The binder, a nanobody, covers a surface of loops and strands on a phage-related protein, where a tryptophan and several prolines lie among acidic and basic side chains.

Target sequence: MKMPKPVEFRGSALDDLRSFPSDARREAGHQIDQVQNGHEPADWKPMPTVGKGVREIRIRDAGDAFRVIYVAKLGDTVYILHCFQKKTQKTAKGDLHLAEQRYRDLLKELGR

Starting nanobody: EVQLVESGGGLVQAGGSLRLSCVASGISSFSKVVAWYRQPPGNERDWVATISGSRTFYADSVKGRFTVSRDNAKNTLYLQMNSLEPEDTATYYCWDEKYDIWGQGTLVTVSS

This is the structural model for those sequences.
């Protein structure tokens, strides 16, 4: 039987995910589960400004946009770097900076 | 062993076009996710474009002017660059996500 990858939420990312409206939170959980099972999310894009191999899961709920930034190529674990609601067409500098900081901290922690 | 080799760079006048190639050796094929980056003289390496299977993604600065593609039969990644401007002057690198390897780069110089 094939085991899904474990998931680890960095910093406040789990609390931030839990603050999503219930439908968006459920959809985010489903997409993360897909990644844990070796599948791609239904809607994603690369996030190279955060780091190579970093991706953004894109979720829409009732006209609002939500994002889950993750990386899964650093070992056997899916790392969730940041979860947030997108308020404009461009991701805010604060959200990008936070994800990048967590990515750099993760690389240092893993000896990379 | 595993190497990526870029080619097709050179000197071109503003408004011109170039097609860059990246050939993988030491593996039977590129991974599903491969990308182009560029490093302007004296600056950090910037993301340009990513291809994942049939899906393509572009930095805002090149969208509409550059096209990334791949030819699986030739094990080659391409970057078609049109409407070149002096700001596109850089060393261009390809990157393979699975192997986390870079090519040696090919220099593109766009003169006004």
């Amino acid at each position: 039987m094939k085991m899904p990858k474990p998931v680890e939420f960095r910093g406040s990312a789990l609390d931030d995910l839990r603050s999503f409206p219930s439908d968006a939170r459920r959809e985010a959980g489903h997409q993360i589960d897909q990644v844990q099972n070796g599948h791609e999310p239904a809607d994603w894009k690369p996030m190279p400004t955060v780091g190579k191999g970093v991706r953004e899961i894109r979720i829409r709920d009732a006209g609002d946009a939500f994002r889950v930034i993750y990386v899964a190529k650093l070992g056997d674990t899916v790392y969730i770097l940041h979860c947030f609601q997108k308020k404009t067409q461009k991701t805010a500098k604060g959200d990008l900076h936070l994800a990048e900081q967590r990515y750099r901290d993760l690389l240092k922690e893993l000896g990379r | 062993e595993v190497q990526l080799v870029e080619s097709g760079g050179g000197l071109v006048q503003a408004g011109g076009s170039l097609r860059l190639s990246c050939v993988a050796s030491g593996i039977s094929s590129f991974s599903k996710v491969v990308a182009w980056y560029r490093q302007p003289p004296g600056n950090e390496r910037d993301w340009v474009a990513t291809i994942s299977g049939s899906r393509t993604f572009y930095a805002d600065s090149v969208k509409g002017r550059f096209t990334v593609s791949r030819d699986n039969a030739k094990n080659t990644l391409y970057l078609q660059m049109n409407s070149l401007e002096p700001e596109d002057t850089a060393t261009y690198y390809c990157w393979d996500e699975k192997y986390d390897i870079w090519g040696q780069g090919t220099l593109v110089t766009v003169s006004s």

All structures and outcomes here come from computer prediction, with nothing measured at the bench. Residues are numbered sequentially along each chain, not by an antibody scheme. Changes are always in the binder, and target residues are marked as such. Each mutant is built from and compared with the current lead, initially the starting nanobody.

## Mutant 1: CDR2

Can T50P/F57Y be regarded as beneficial for engaging the target?

Prediction: No, it is strongly detrimental. In the lead, T50 rests on target P46, and F57 on target K45 and P46. The mutant has no reliable pose. Proline may distort the backbone, or the tyrosine hydroxyl may fit poorly.

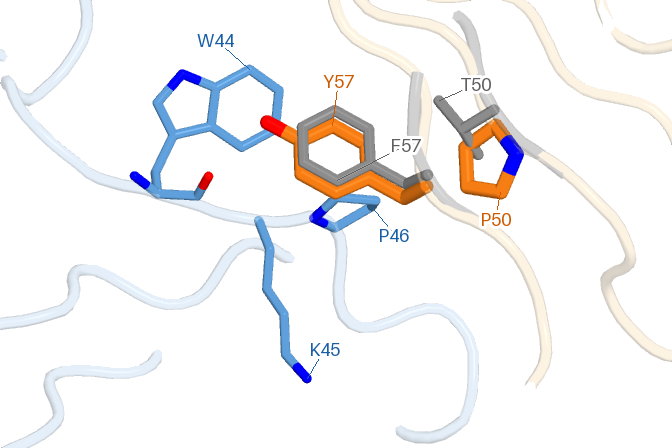
T50P/F57Y overlaid on the lead's pose near target W44, K45 and P46, with old side chains gray, new ones orange and target residues blue. Only one of the repeated predictions is pictured each time, with dashes for its possible hydrogen bonds; only those that persist from model to model count as bonds in the text.

## Mutant 2: CDR2

Is S52I an improvement over the current lead?

Prediction: No, it's a step backward. The small S52 sits against target W44, and with isoleucine the model cannot place the binder with confidence. A bulkier, branched side chain probably crowds this spot.

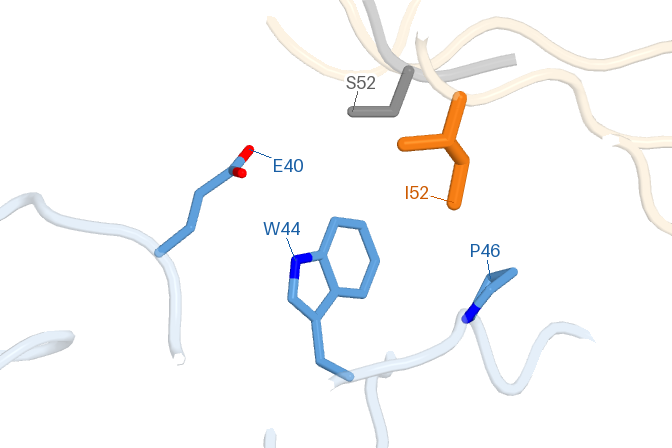
S52I with target E40, W44 and P46.

## Mutant 3: All three CDRs

If I introduce K32A/R55I/W95E, does binding go down?

Prediction: Yes, it drops, and the pose becomes uncertain. The changes remove the side chains behind K32's salt bridge to target E40, binder R55's hydrogen bond to the target W44 backbone, and W95's packing on target K52. Any of these could matter.

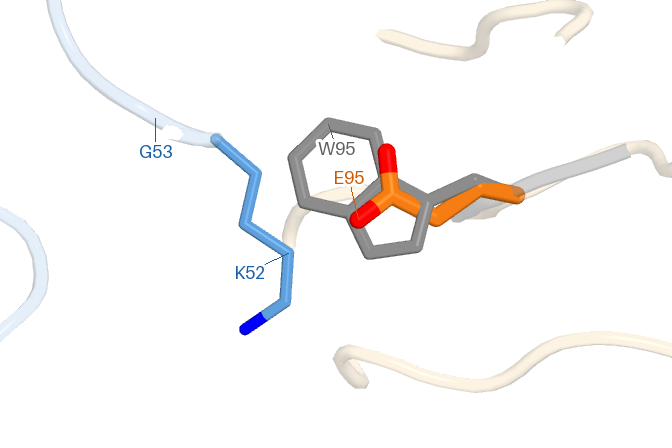
W95E overlaid on the lead's pose beside target K52 and G53.

## Mutant 4: CDR2 and CDR3

Can R55K/E97G be considered helpful?

Prediction: No, it is very harmful, leaving no dependable pose. In the lead, E97 forms a salt bridge with target R55 and leans on target K73, and glycine can do neither. Lysine keeps the charge at binder position 55 but may not reproduce arginine's contacts with target W44.

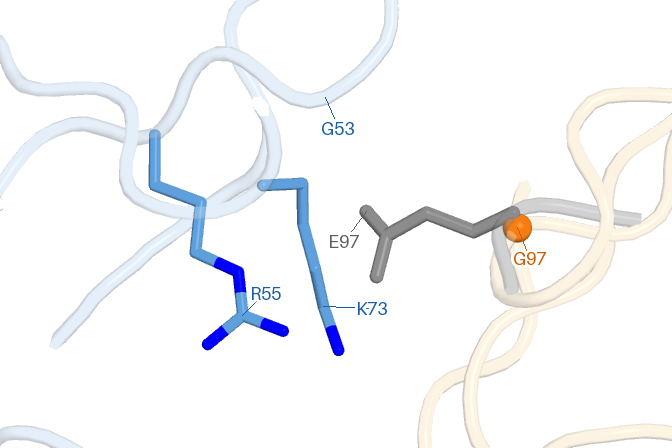
E97G overlaid on the lead's pose near target G53, R55 and K73.

## Mutant 5: CDR1

Does V33G improve on the current lead?

Prediction: Yes, and it becomes the lead. V33 only grazes target R55 and glycine makes no stable contact, so the benefit seems indirect. S52 gains a hydrogen bond to target E40, W47 gains packing on target P46, and binder R55 moves its hydrogen bond from the backbone of target W44 to that of A42. The K32 salt bridge and T50's packing on target P46 are lost.

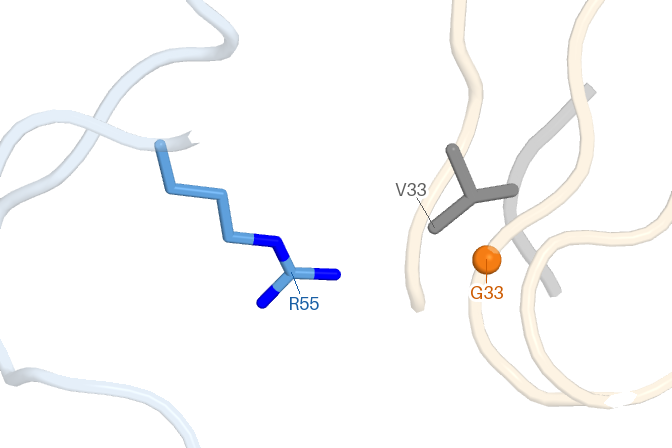
V33G beside target R55.

## Mutant 6: CDR2 and CDR3

With F57L/E97T, does binding weaken?

Prediction: Yes, sharply, and no convincing pose remains. F57 spans target W44, K45 and P46 in the lead, and leucine offers less surface. Threonine, short and uncharged, cannot replace E97's salt bridge to target R55.

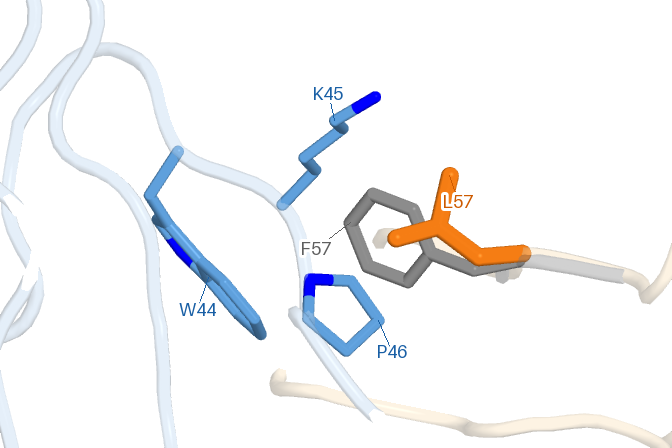
F57L overlaid on the lead's pose against target W44, K45 and P46.

## Mutant 7: CDR2 and CDR3

Can F57L/D100N be regarded as beneficial?

Prediction: Yes, it is beneficial and takes the lead. L57 keeps only the contact with target W44, while N100 gives up a salt bridge to target K52 and just brushes target P48. The binder shifts, which may compensate: framework Y37 now bonds to the target P46 backbone and packs on target P48, and W47 trades target P48 for K45. Since leucine is acceptable here, E97T looks the likelier culprit in mutant 6.

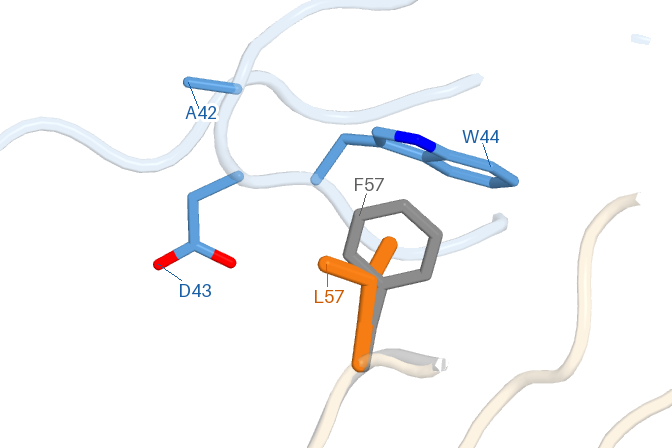
F57L near target A42, D43 and W44, with the old binder overlaid on the new pose.

## Mutant 8: CDR2 and CDR3

Is S52Y/R55Y/E97Y better than the current lead?

Prediction: No, it's a long step backward, with no trustworthy pose. In the lead, S52 and binder R55 both engage target E40, binder R55 also bonds to the backbone of target P41 and A42, and E97 pairs with target R55. Three tyrosines remove two charge pairs and probably overfill the site.

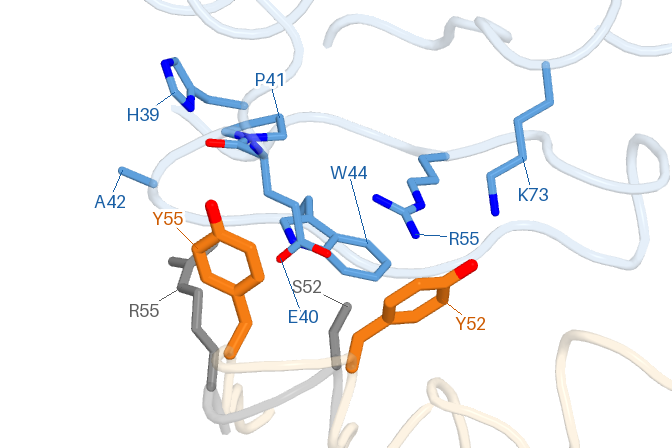
S52Y/R55Y overlaid on the lead's pose, with target E40, P41, A42 and W44 among the residues drawn.

## Mutant 9: CDR2 and CDR3

If I introduce L57F/Y58F/E97R, does binding fall?

Prediction: Yes, steeply, and the binder's placement is unclear. Phenylalanine at 57 served in earlier leads, and Y58 hardly reaches target R58. The main suspect is E97R, which puts a positive charge opposite its former partner, target R55.

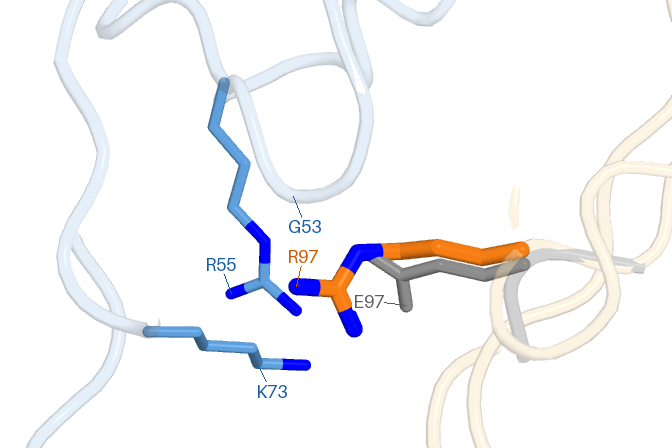
E97R overlaid on the lead's pose near target G53, R55 and K73.

## Mutant 10: CDR2 and CDR3

Can S52A/E97G be counted as a benefit?

Prediction: No, it is highly detrimental, and the model settles on no pose. Alanine lacks the hydroxyl that S52 offers target E40, and glycine lacks the charge that pairs with target R55. Their separate costs are unknown.

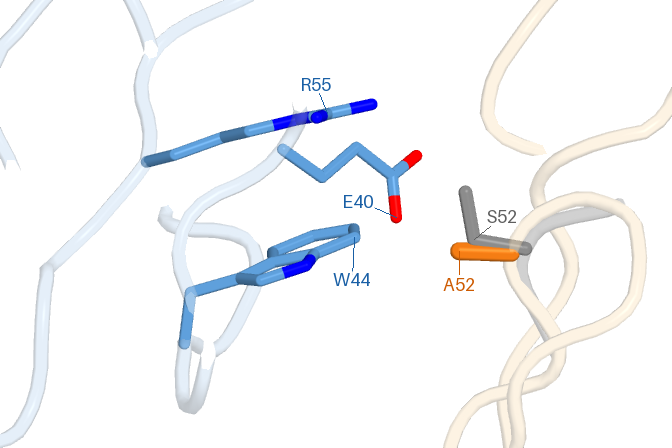
S52A overlaid on the lead's pose near target E40, W44 and R55.

## Mutant 11: CDR2

Is S52G/L57Y an improvement?

Prediction: No, it's a major setback, without a credible pose. Both original residues pack on target W44. Glycine removes one support and the bond to target E40, while tyrosine may be too large for the other position. This suggests that keeping E97 is not enough.

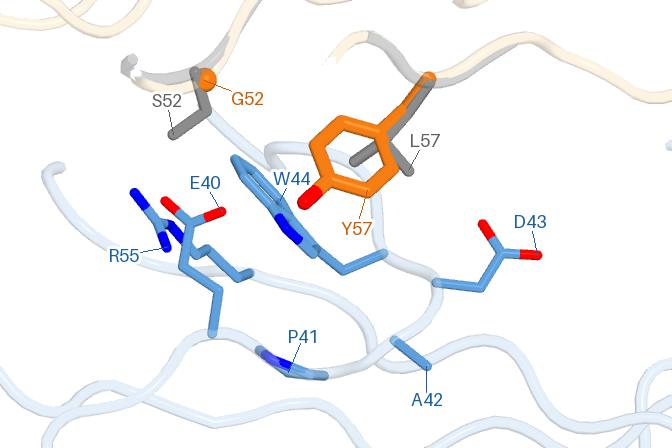
S52G/L57Y overlaid on the lead's pose beside target residues E40 through W44 and R55.

## Mutant 12: All three CDRs

If I make K32N/R55Q/K98E, does binding go down?

Prediction: No, it goes up, and this becomes the lead. Q55 loses arginine's salt bridge to target E40, but its amide keeps the bonds to the target P41 and A42 backbone and adds one to target W44. Where K98 only skimmed target K52, E98 bonds to it through the backbone. N32 lightly touches target E40, and framework D46 gains a salt bridge to target K90. Less positive charge may suit this lysine-bearing surface, though no single change can be credited.

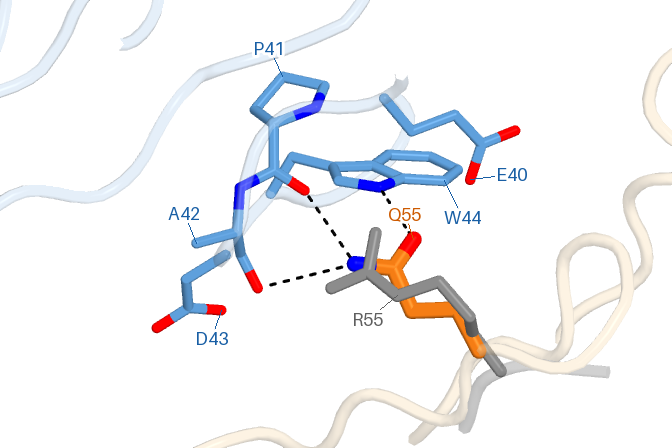
R55Q beside target E40, P41, A42, D43 and W44.

## Mutant 13: CDR1

Can F30L be regarded as beneficial?

Prediction: No, it is inconsequential, so the lead stays. Neither side chain makes lasting contact with the target, which fits the lack of effect.

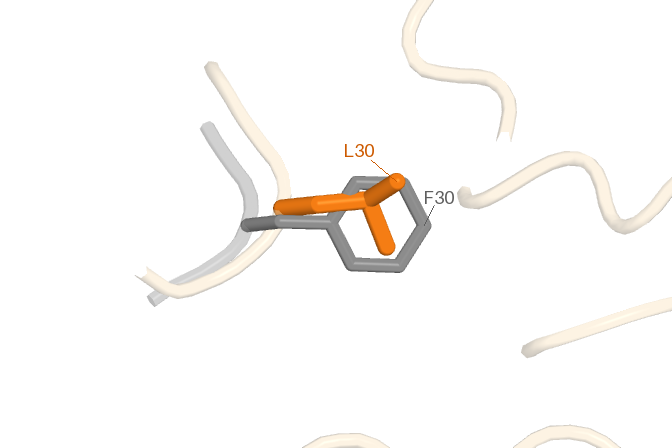
F30L, with no target residue close enough to draw.

## Mutant 14: CDR1 and CDR3

Does N32T/E97D beat the current lead?

Prediction: No, it's a step backward. T32 loses a faint contact with target E40. D97 keeps its charge but pairs with target K73 in place of target R55. Glutamate's extra reach may matter, although N32T could share the blame.

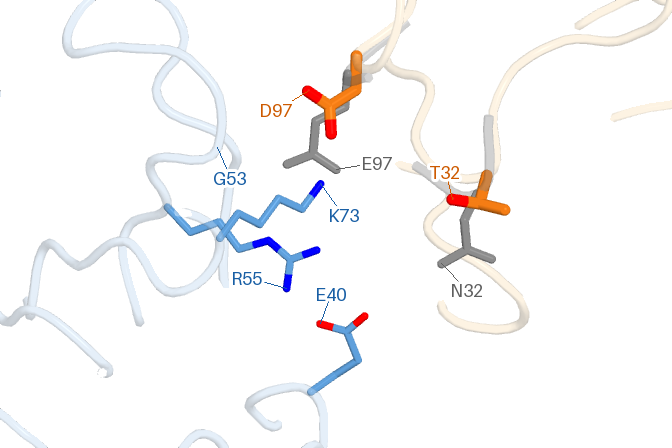
N32T/E97D with target E40, G53, R55 and K73.

## Mutant 15: CDR2

If I introduce L57P, does binding drop?

Prediction: Yes, by a lot. Proline still touches target W44 but loses target D43. Nearby, Q55 packs on target A42 but forfeits its bonds to the target P41 and A42 backbone, suggesting that proline disturbs the shape of CDR2. Binder D46 also loses target K90, and binder K63 comes close to the like-charged target R60.

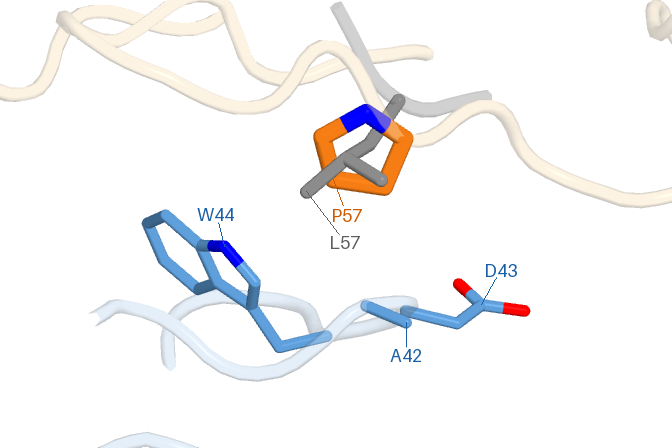
L57P near target A42, D43 and W44.

## Mutant 16: CDR2 and CDR3

Can L57Y/W95V be considered favorable?

Prediction: No, it is severely detrimental. In the lead, L57 lies on target D43 and W44, and W95 on target P46 and P48. The mutant docks differently, with Y57 against target G94 and D95, and V95 making no consistent contact. Valine is probably too small to cover the prolines, and tyrosine at 57 has accompanied every loss in which it was tested without appearing in any gain.

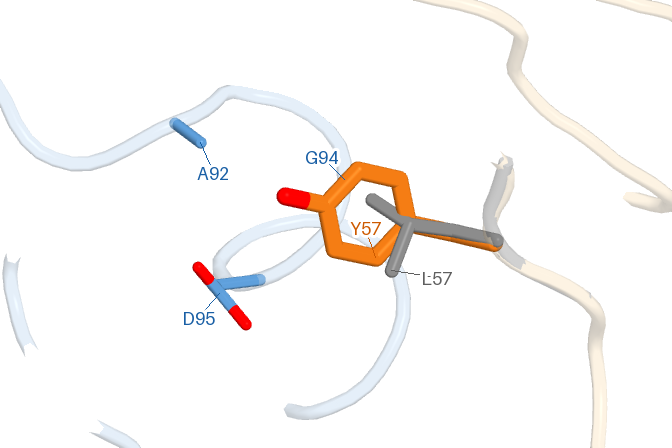
L57Y near target A92, G94 and D95, with the old binder overlaid on the new pose.

## Mutant 17: CDR2 and CDR3

Is Q55N/E97W an advance on the current lead?

Prediction: No, it falls far behind, and its pose is unresolved. The shorter asparagine may not reach Q55's partners, target P41, A42 and W44. Tryptophan puts an uncharged ring where E97 pairs with target R55.

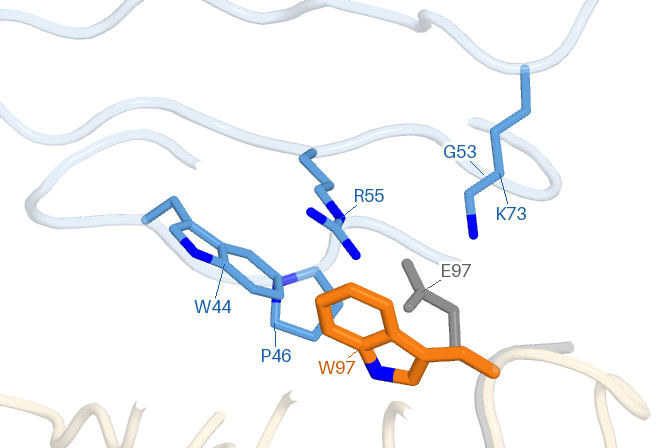
E97W overlaid on the lead's pose near target W44, P46, G53, R55 and K73.

## Mutant 18: CDR1

With F30L/G33V, does binding go down?

Prediction: No, it goes up, giving a new lead. L30 stays off the target and was neutral alone, so the gain probably comes from V33, which packs on target W44 where glycine offered nothing. T50 moves from target W44 to P46, and E97 adds a salt bridge to target K73, while hydrogen bonds from S52 to target E40 and from Q55 to target A42 disappear. This reverses mutant 5, suggesting that valine's worth depends on the surrounding residues and pose.

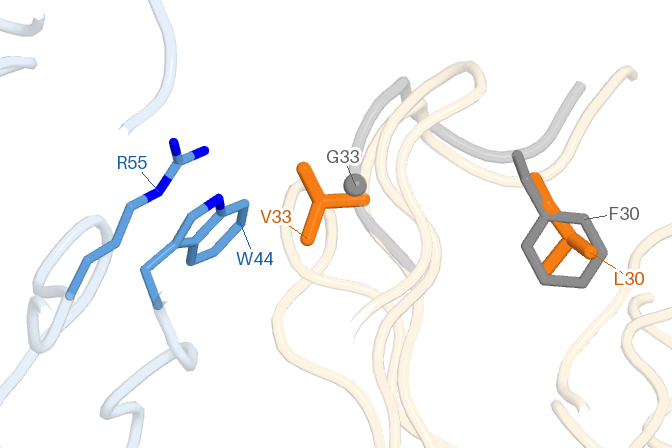
F30L/G33V with target W44 and R55.

## Mutant 19: CDR2

Can Y58F be regarded as beneficial?

Prediction: No, it makes little difference, and the lead is kept. A backbone hydrogen bond between position 58 and target R58 fades to a light touch, while S52 regains its bond to target E40. The two may offset each other.

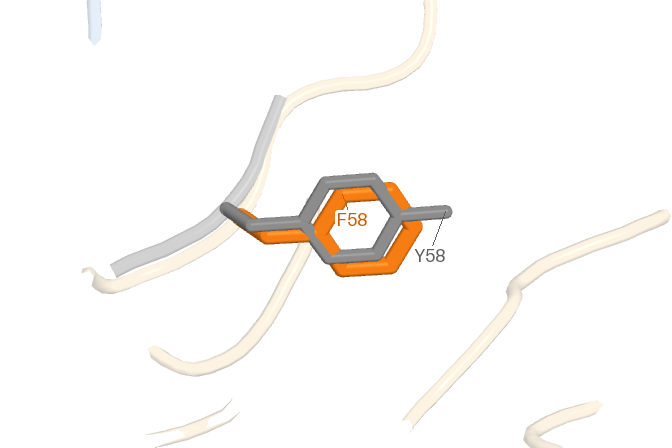
Y58F, with no target residue near enough to be shown.

## What this target wants

The best design overall is mutant 18, which differs from the start by F30L/K32N/R55Q/F57L/K98E/D100N. It is predicted to bind far better, with a confidently modelled interface.

Final nanobody: EVQLVESGGGLVQAGGSLRLSCVASGISSLSNVVAWYRQPPGNERDWVATISGSQTLYADSVKGRFTVSRDNAKNTLYLQMNSLEPEDTATYYCWDEEYNIWGQGTLVTVSS

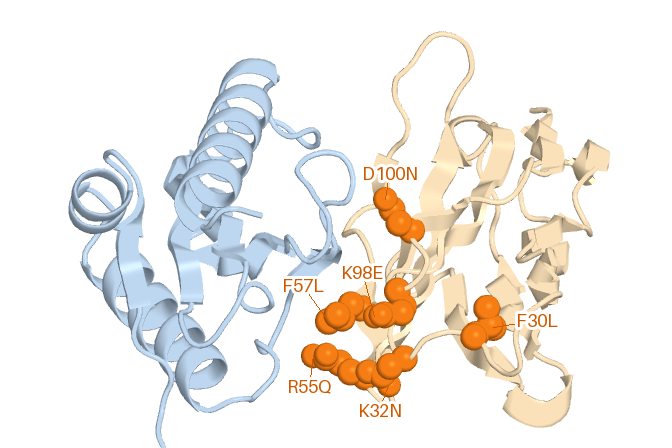
The final complex, with the target pale blue, the binder pale orange and side chains that differ from the start as orange spheres.

The predictions favor modest side chains around target W44: valine at 33 in this pose, serine at 52 and leucine at 57. Glutamine at 55 supplies hydrogen bonds to target W44 and the target P41 backbone. The neighboring target prolines, P46 and P48, are covered mainly by aromatic residues, with Y37, W47, W95 and W102 joined by T50.

Around this core, the models favor acids facing the target's basic residues. Binder E97 pairs with target R55 and K73, binder D60 with target R58 and R60, and binder E44 with target K93, though these last two acids were never varied. Not every salt bridge appears necessary, since those of K32, D100 and binder R55 were all lost in mutants predicted to improve.

The predictions argue against replacing E97 or S52. Every mutant that did so fared worse, although E97 was never changed alone. They also disfavor proline at 57 and, on the evidence of combined changes, tyrosine at 57, proline at 50 and smaller residues at 95. Leucine at 30 and phenylalanine at 58 are expected to make little difference.